Biochemist: The target is a sulfurtransferase from Pseudomonadota.

Target sequence: MTGHFAGDVSPQQAWQRLSDTPDAVLLDVRTKAEWVFVGGPDLGGLGRTVVQIEWQTFPGLARNPAFVEDVRARGVATSRPVYVICRSGVRSRAAAEALAEVGYTTHNVADGFEGQLDAAGHRGVGGWRAAGLPWKQT

Starting nanobody, numbered sequentially: EVQLVESGGGLVQPGGSLRLSCAASGYPFGYYINGWYRQAPGKGREFVAAIFSPRITSYADSVKGRFTISRDNSKNTVYLQMNSLRAEDTAVYYCAAIDFDYPGERYWGQGTQVTVSS

Structure prediction before any mutation:
Amino acid sequence: MTGHFAGDVSPQQAWQRLSDTPDAVLLDVRTKAEWVFVGGPDLGGLGRTVVQIEWQTFPGLARNPAFVEDVRARGVATSRPVYVICRSGVRSRAAAEALAEVGYTTHNVADGFEGQLDAAGHRGVGGWRAAGLPWKQT
Amino acid sequence: EVQLVESGGGLVQPGGSLRLSCAASGYPFGYYINGWYRQAPGKGREFVAAIFSPRITSYADSVKGRFTISRDNSKNTVYLQMNSLRAEDTAVYYCAAIDFDYPGERYWGQGTQVTVSS
């Protein structure tokens, strides 16, 4: 099996590729705290769900030692292209590289869900939510 | 500049209560995990409690049911309500702030002493 990290894509590019490729996966590697409180991408309009597996766990943010096993357990076969998203693109890049090492073709969603902090300490300039892509919050 | 300033420590009898406060500044308060850690003399710093939102909290097993963490975003303040205090709770209590993206870059206050003795 041969995996590779295919680099960054914008949130808009990730949406388009998910739309065009029925077996592609959007993998949200944020913590459960973020999924619950911040919300996340919504693939319901494509008839699909986002796969949610923590890369680092709340509250201490220790690395999830079972990350790859958890991805496989959710039925994500190595033949499926994987788009990895987190808050700002930092955790998801590391997760995408780790999955590539074990046979996945992976992409990192640049700027993540909320975007990076700007000079004034705010988020929302970039990312999935700022791009106007479908998202939900509970 | 990130600043975390603890207050509310003191001397209390076993079974008593204290409420710690942590005034925070210099970072986007709602985007961080806030928490409390403690360090008894000669021991390492240990996790006590963490909060991200009112429904997203975590506690060390040793304090569950006795301590409650809360947060007031309008005041940029984190609280730790400590009930049913025991001698084993004697420690310096530190407020912490942790960024989800950069967990190795934790911010700490200077600490506040809690002493539980009769």

Every structure and outcome here is predicted, and nothing rests on binding measurements.

What happens with p.Phe52Leu + p.Ser53Asp + p.Phe100Tyr in the binder?

Structural biologist: In CDR2, Phe52 lies against the target's Ala33, Glu34, Phe37, Val38 and Phe58, and Ser53 against its Phe37. In CDR3, Phe100 meets target Thr31, Glu34 and Leu61. Computed binding goes down. No reliable pose emerges, so disturbed aromatic packing is only a guess.

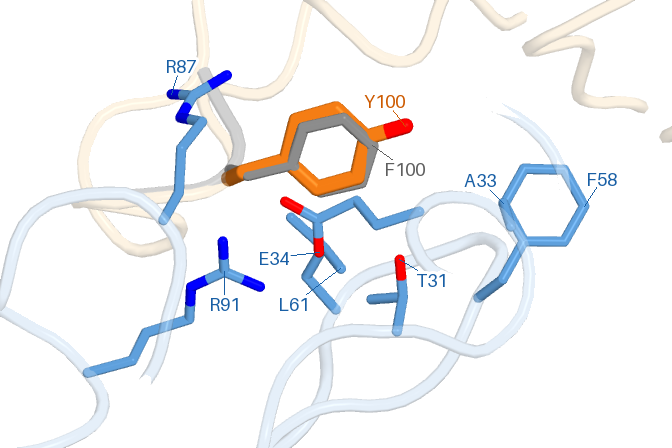
The p.Phe100Tyr site, with the old side chain gray, the new one orange, and target residues including Thr31, Glu34 and Leu61 blue. Only one of the repeated predictions is pictured each time, with dashes for its possible hydrogen bonds; the text counts only contacts that most of the models share.

Biochemist: What about p.Tyr31Asp + p.Ile33Tyr + p.Phe52Gln + p.Arg55His?

Structural biologist: In CDR1, Tyr31 contacts target Arg87 and Arg123, and Ile33 target Phe58 and Leu61. Binder Phe52 covers the patch around target Phe37, while Arg55 grazes target Thr138. This is a predicted loss. The pose is uncertain, but polar replacements for rings may sacrifice packing.

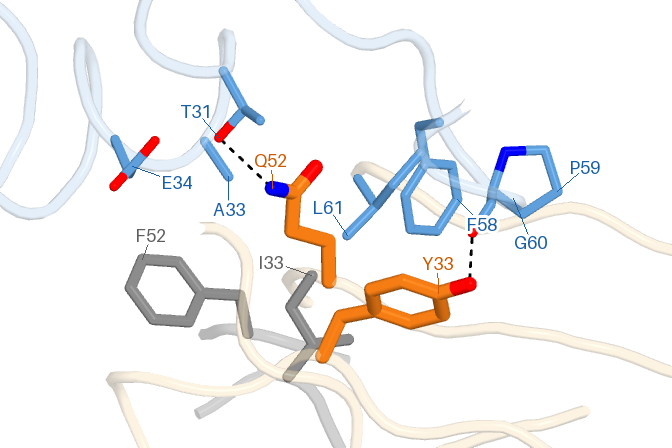
Mutations p.Phe52Gln + p.Ile33Tyr, with target Glu34, Phe58 and Leu61.

Biochemist: And p.Ala50Ile + p.Phe52Trp + p.Pro103Trp + p.Arg106Ser?

Structural biologist: These all touch one target loop: binder Ala50 at Pro59, Phe52 at Phe58, Pro103 at Leu61, and Arg106 through a hydrogen bond to Gly60's backbone. Computed binding falls. The larger side chains may crowd that loop, though no dependable pose shows it.

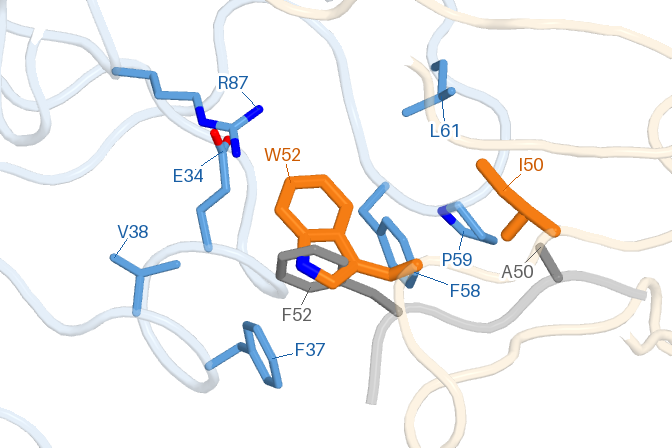
Mutations p.Phe52Trp + p.Ala50Ile, with target Phe37, Phe58 and Pro59.

Biochemist: How does p.Phe52Leu + p.Ser58Ala + p.Asp101Asn + p.Pro103Ala fare?

Structural biologist: Binder Phe52, Ser58 and Pro103 rest on that same loop. Asp101 hydrogen-bonds to target Ser88 and forms salt bridges with its Arg91 and Arg123. The mutant shows a predicted loss, with its placement unresolved. Removing a negative charge beside arginines plausibly contributes.

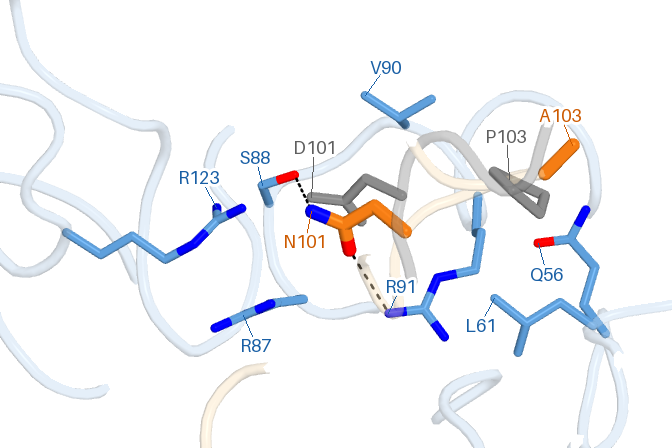
Mutations p.Asp101Asn + p.Pro103Ala, with target Leu61, Ser88, Arg91 and Arg123.

Biochemist: What does p.Phe52Asn + p.Ser53Ala do?

Structural biologist: Both original residues touch Phe37 on a target helix. Computed binding drops, leaving the starting design as the running best. The new contacts are unclear, but small, polar asparagine probably suits this greasy patch poorly.

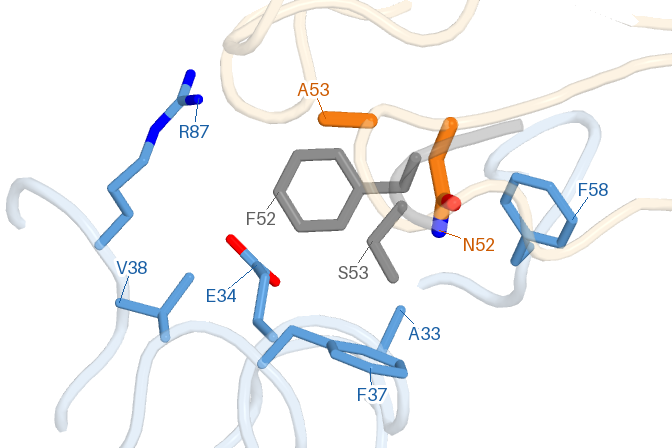
Mutations p.Phe52Asn + p.Ser53Ala, with target Ala33, Phe37 and Phe58.

Biochemist: And p.Pro28Gly + p.Ser58Ala + p.Ile98Leu?

Structural biologist: Binder Pro28 skims target Leu117 and Gly121, Ser58 sits on target Phe58 and Pro59, and Ile98 just reaches target Pro59 and Leu61. A predicted gain makes this the running best.

Binder Gly28 has no stable contact, Ala58 keeps serine's partners, and Leu98 settles against target Gly60 and Leu61. Binder Phe100 adds packing and a backbone hydrogen bond with target Arg91, and Asp101 reaches target Val90, while Phe52 loses target Val38. A closer nonpolar fit along the loop may help, but no mutation is isolated.

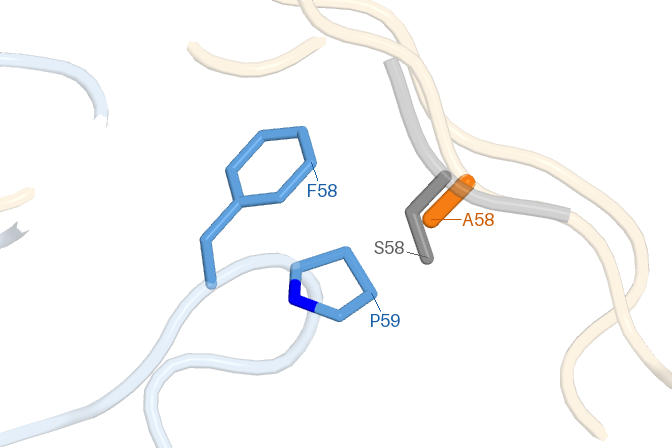
Mutation p.Ser58Ala, with target Phe58 and Pro59.

Biochemist: What comes of p.Gly30Glu + p.Thr57Ile?

Structural biologist: Binder Gly30 has no lasting contact, and Thr57 only brushes target Phe58. Computed binding is essentially unchanged, so neither mutation is kept. The replacements stay just as peripheral, which probably explains it.

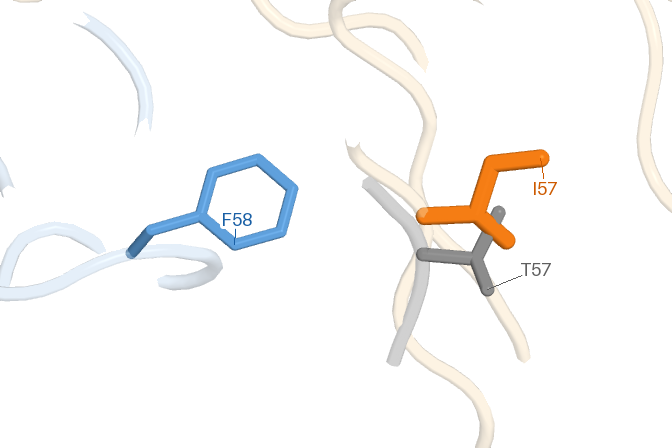
Mutation p.Thr57Ile, with target Phe58.

Biochemist: How about p.Gly30Ser + p.Ile33Thr + p.Ala58Ser?

Structural biologist: Binder Gly30 is off the interface, but Ile33 and Ala58 cover the target loop at Phe58, Pro59 and Leu61. The predicted loss is large, with no trustworthy pose. Hydroxyl groups may be unwelcome against this nonpolar surface.

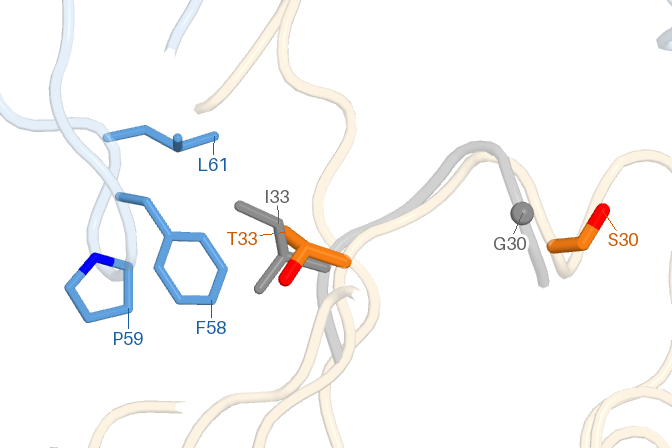
Mutations p.Ile33Thr + p.Gly30Ser, with target Phe58, Pro59 and Leu61.

Biochemist: And p.Phe52Tyr + p.Ser53Ala?

Structural biologist: Binder Phe52 now contacts target Ala33, Phe37 and Phe58, with Ser53 also on Phe37. Computed binding goes up, and both mutations join the running best. Tyr52 keeps those partners and adds target Glu34, while Ala53 stays on Phe37.

Tyrosine preserves the ring and offers a polar edge, which may suit a greasy patch bordered by glutamate. Since p.Ser53Ala also accompanies the predicted loss with Asn52, the ring likely matters, although the backgrounds differ.

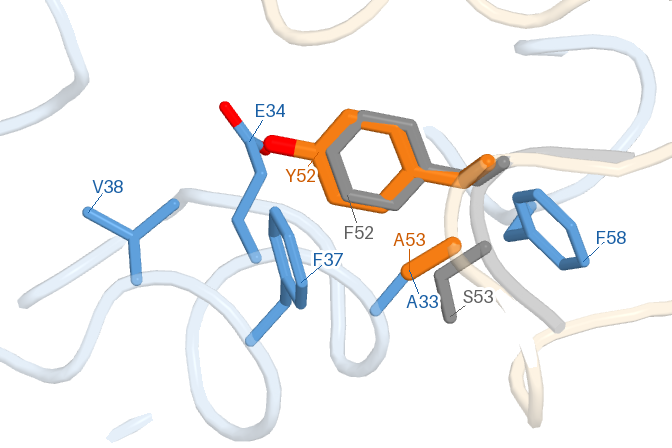
Mutations p.Phe52Tyr + p.Ser53Ala, with target Glu34, Phe37 and Phe58.

Biochemist: What follows from p.Ala50Leu + p.Tyr52Met?

Structural biologist: Binder Ala50, which meets target Pro59 in the starting design, changes along with the ring spanning target Phe37 and Phe58. Computed binding falls sharply, and the pose is unsettled. Leucine may crowd the loop, and flexible methionine may replace a flat ring poorly.

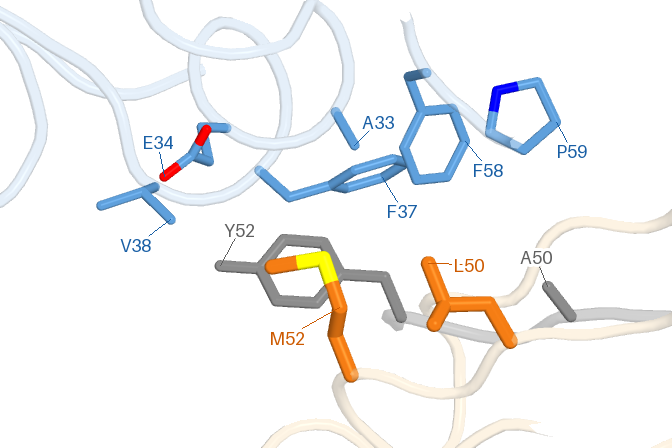
Mutations p.Tyr52Met + p.Ala50Leu, with target Phe37, Phe58 and Pro59.

Biochemist: What about p.Pro54Ala + p.Leu98Ala + p.Asp99Gly + p.Pro103Leu?

Structural biologist: Binder Pro54 grazes target Phe37, Leu98 meets target Gly60 and Leu61, Asp99 forms a salt bridge with target Arg87, and Pro103 touches target Gln56 and Leu61. A large predicted loss follows, without a credible pose. CDR3 may lose charge pairing, packing and stiffness together.

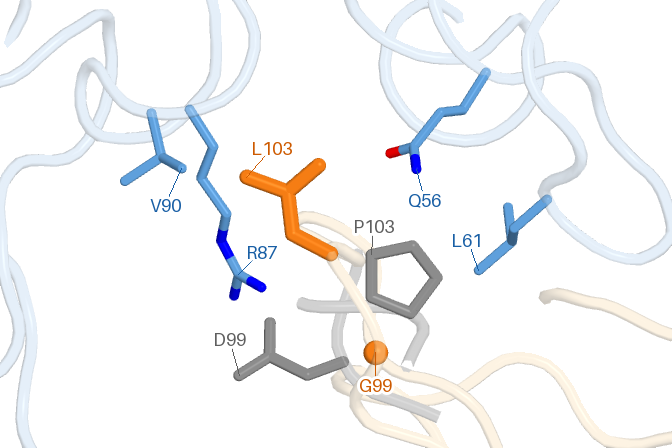
Mutations p.Pro103Leu + p.Asp99Gly, with target Gln56, Leu61 and Arg87.

Biochemist: And p.Gly30Glu + p.Asn34Ile + p.Thr57Ile + p.Glu105Lys?

Structural biologist: Binder Thr57 brushes target Phe58, and the others make no consistent contact. Computed binding rises, so this becomes the running best. The new residues engage the target no more than the old. Elsewhere, binder Tyr27 gains target Gly121, and Ile56 loses target Phe37.

The contacts don't readily explain the gain. The earlier neutral result for p.Gly30Glu + p.Thr57Ile, on another background, tentatively points to indirect effects from binder position 34 or 105.

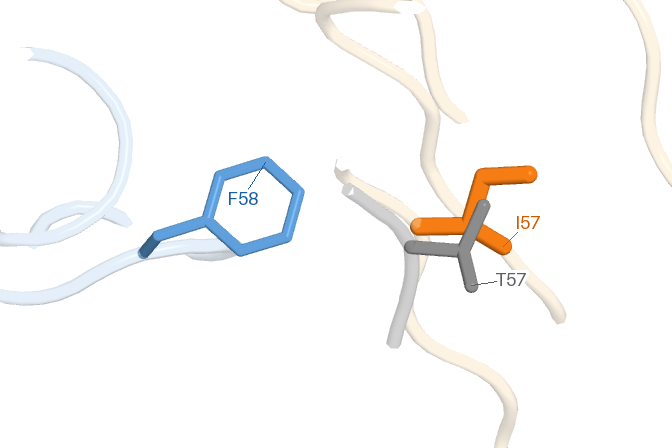
Mutation p.Thr57Ile, with target Phe58.

Biochemist: How does p.Tyr52Leu + p.Ala53Ser turn out?

Structural biologist: Binder Tyr52 covers target Ala33, Glu34, Phe37 and Phe58, with Ala53 against Phe37. Computed binding goes down steeply. Leu52 retains only Ala33 and Phe37, and Ser53 hardly reaches Phe37. Binder Tyr31 also lets go of target Leu117 and Arg123, although Asp101 gains target Arg87. Leucine seems unable to bridge helix and loop as the ring does.

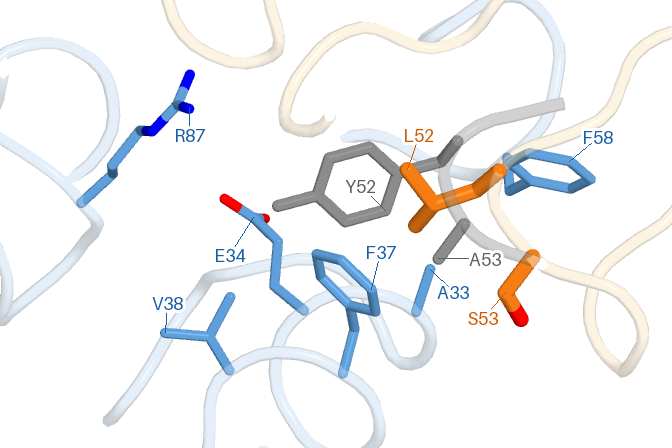
Mutations p.Tyr52Leu + p.Ala53Ser, with target Ala33, Glu34, Phe37 and Phe58.

Biochemist: What happens with p.Tyr31Val + p.Ile56Phe?

Structural biologist: Binder Tyr31 lies on target Leu117 and Arg123, hydrogen-bonds to the latter's backbone, and makes a backbone hydrogen bond with target Arg87. Ile56 contacts target Ala33, Val36 and Phe58. The result is a large predicted loss.

Val31 merely grazes Arg87. Phe56 keeps isoleucine's partners and adds target Lys32, but binder Ala58 loses target Phe58. Losing tyrosine's reach and hydrogen bonding looks the likelier cause, though the bulkier Phe56 may contribute.

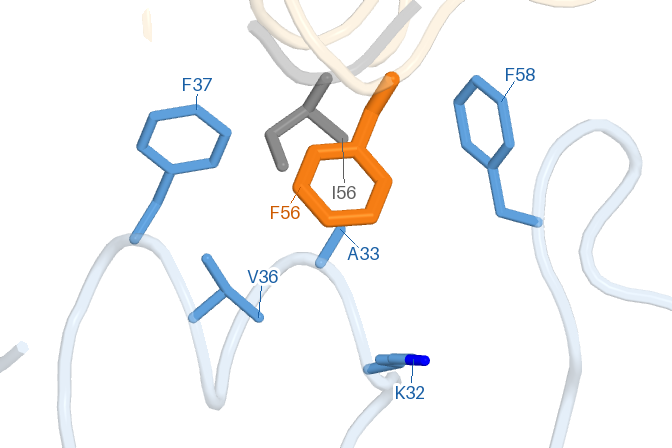
Mutation p.Ile56Phe, with target Lys32, Ala33, Val36 and Phe58.

Biochemist: And p.Gly28Asp + p.Ile57Gly + p.Phe100Leu + p.Asp101Gln?

Structural biologist: Binder Gly28 and Ile57 skim target Gly121 and Phe58, respectively. Phe100 nestles among target Thr31, Glu34, Leu61, Arg87 and Arg91, while Asp101 pairs with target Arg91 and Arg123. Computed binding drops heavily. The pose is unreliable, but losing both ring and charge probably undermines CDR3's grip.

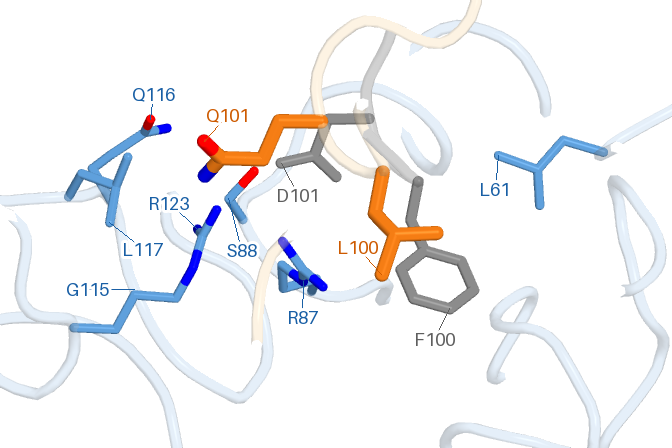
Mutations p.Phe100Leu + p.Asp101Gln, overlaid on the earlier design's pose, with target Leu61, Arg87, Ser88 and Arg123.

Biochemist: What about p.Tyr27Asn + p.Tyr52Ser + p.Phe100Gln?

Structural biologist: Binder Tyr27 rests on target Ala120 and Gly121, while Tyr52 and Phe100 fill their sites beside target Glu34. This brings a large predicted loss and no clear placement. Smaller polar side chains presumably cannot replace so much aromatic surface.

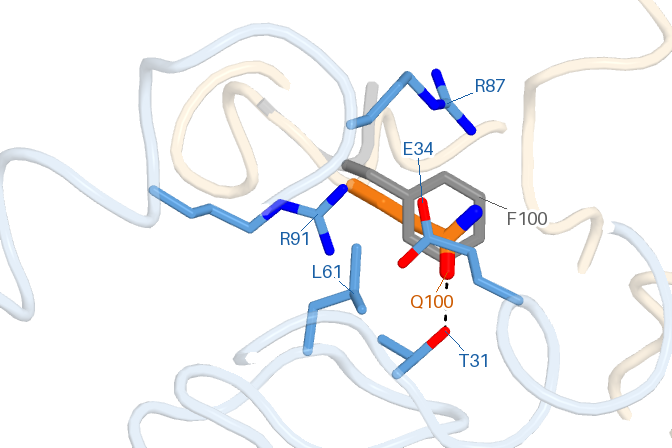
Mutation p.Phe100Gln, with target Thr31, Glu34, Leu61, Arg87 and Arg91.

Biochemist: And p.Gly28Pro + p.Phe100Val + p.Arg106Ser?

Structural biologist: Binder Gly28 lightly touches target Gly121, Phe100 spans target Leu61 and Arg91, and Arg106 hydrogen-bonds to target Gly60's backbone. Computed binding is far lower. With no convincing pose, I can only infer that valine and serine are too short to keep those contacts.

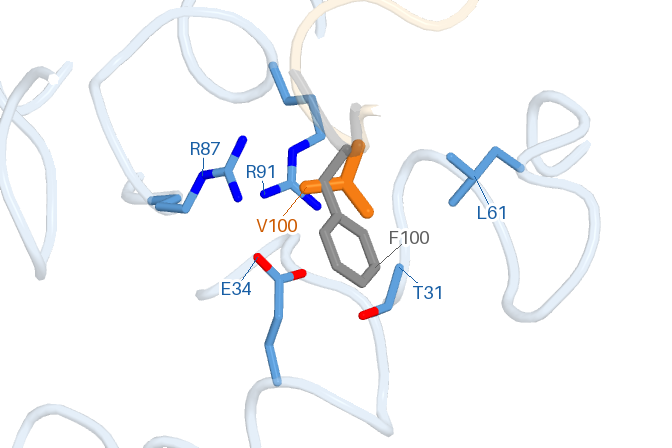
Mutation p.Phe100Val, with target Thr31, Glu34, Leu61, Arg87 and Arg91.

Biochemist: Which design is best overall?

Structural biologist: The one carrying p.Pro28Gly + p.Gly30Glu + p.Asn34Ile + p.Phe52Tyr + p.Ser53Ala + p.Thr57Ile + p.Ser58Ala + p.Ile98Leu + p.Glu105Lys. It shows a large predicted gain over the start, with moderate confidence in its modelled interface.

Its sequence is: EVQLVESGGGLVQPGGSLRLSCAASGYGFEYYIIGWYRQAPGKGREFVAAIYAPRIIAYADSVKGRFTISRDNSKNTVYLQMNSLRAEDTAVYYCAALDFDYPGKRYWGQGTQVTVSS

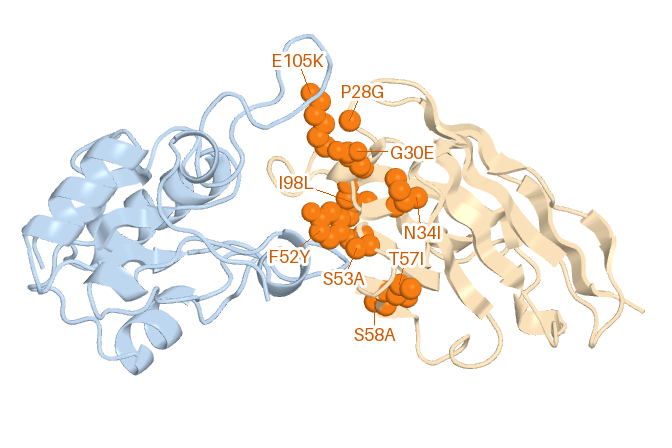
The whole final complex, with the target pale blue, the binder pale orange, and side chains differing from the start as orange spheres.

Biochemist: So what does this target want from a binder?

Structural biologist: The predictions favor aromatic anchors on the binder: Tyr52 across target Phe37 and Phe58, Phe100 between target Glu34, Leu61 and Arg91, and Tyr31 against target Leu117 and Arg123. They also favor keeping binder Asp99 and Asp101 opposite target Arg87, Arg91 and Arg123.

Along the target loop from Phe58 to Leu61, the preferred binder surface is nonpolar and closely fitted, using Ile33, Phe47, Ile56, Ala58, Leu98 and Pro103, with Arg106 reaching the loop's backbone.

Predicted losses accompany removing the anchor rings, neutralizing the aspartates, or adding bulk at binder positions 50 and 103. Those are the changes to avoid, although every mutant combines mutations, so each position's preference remains an inference.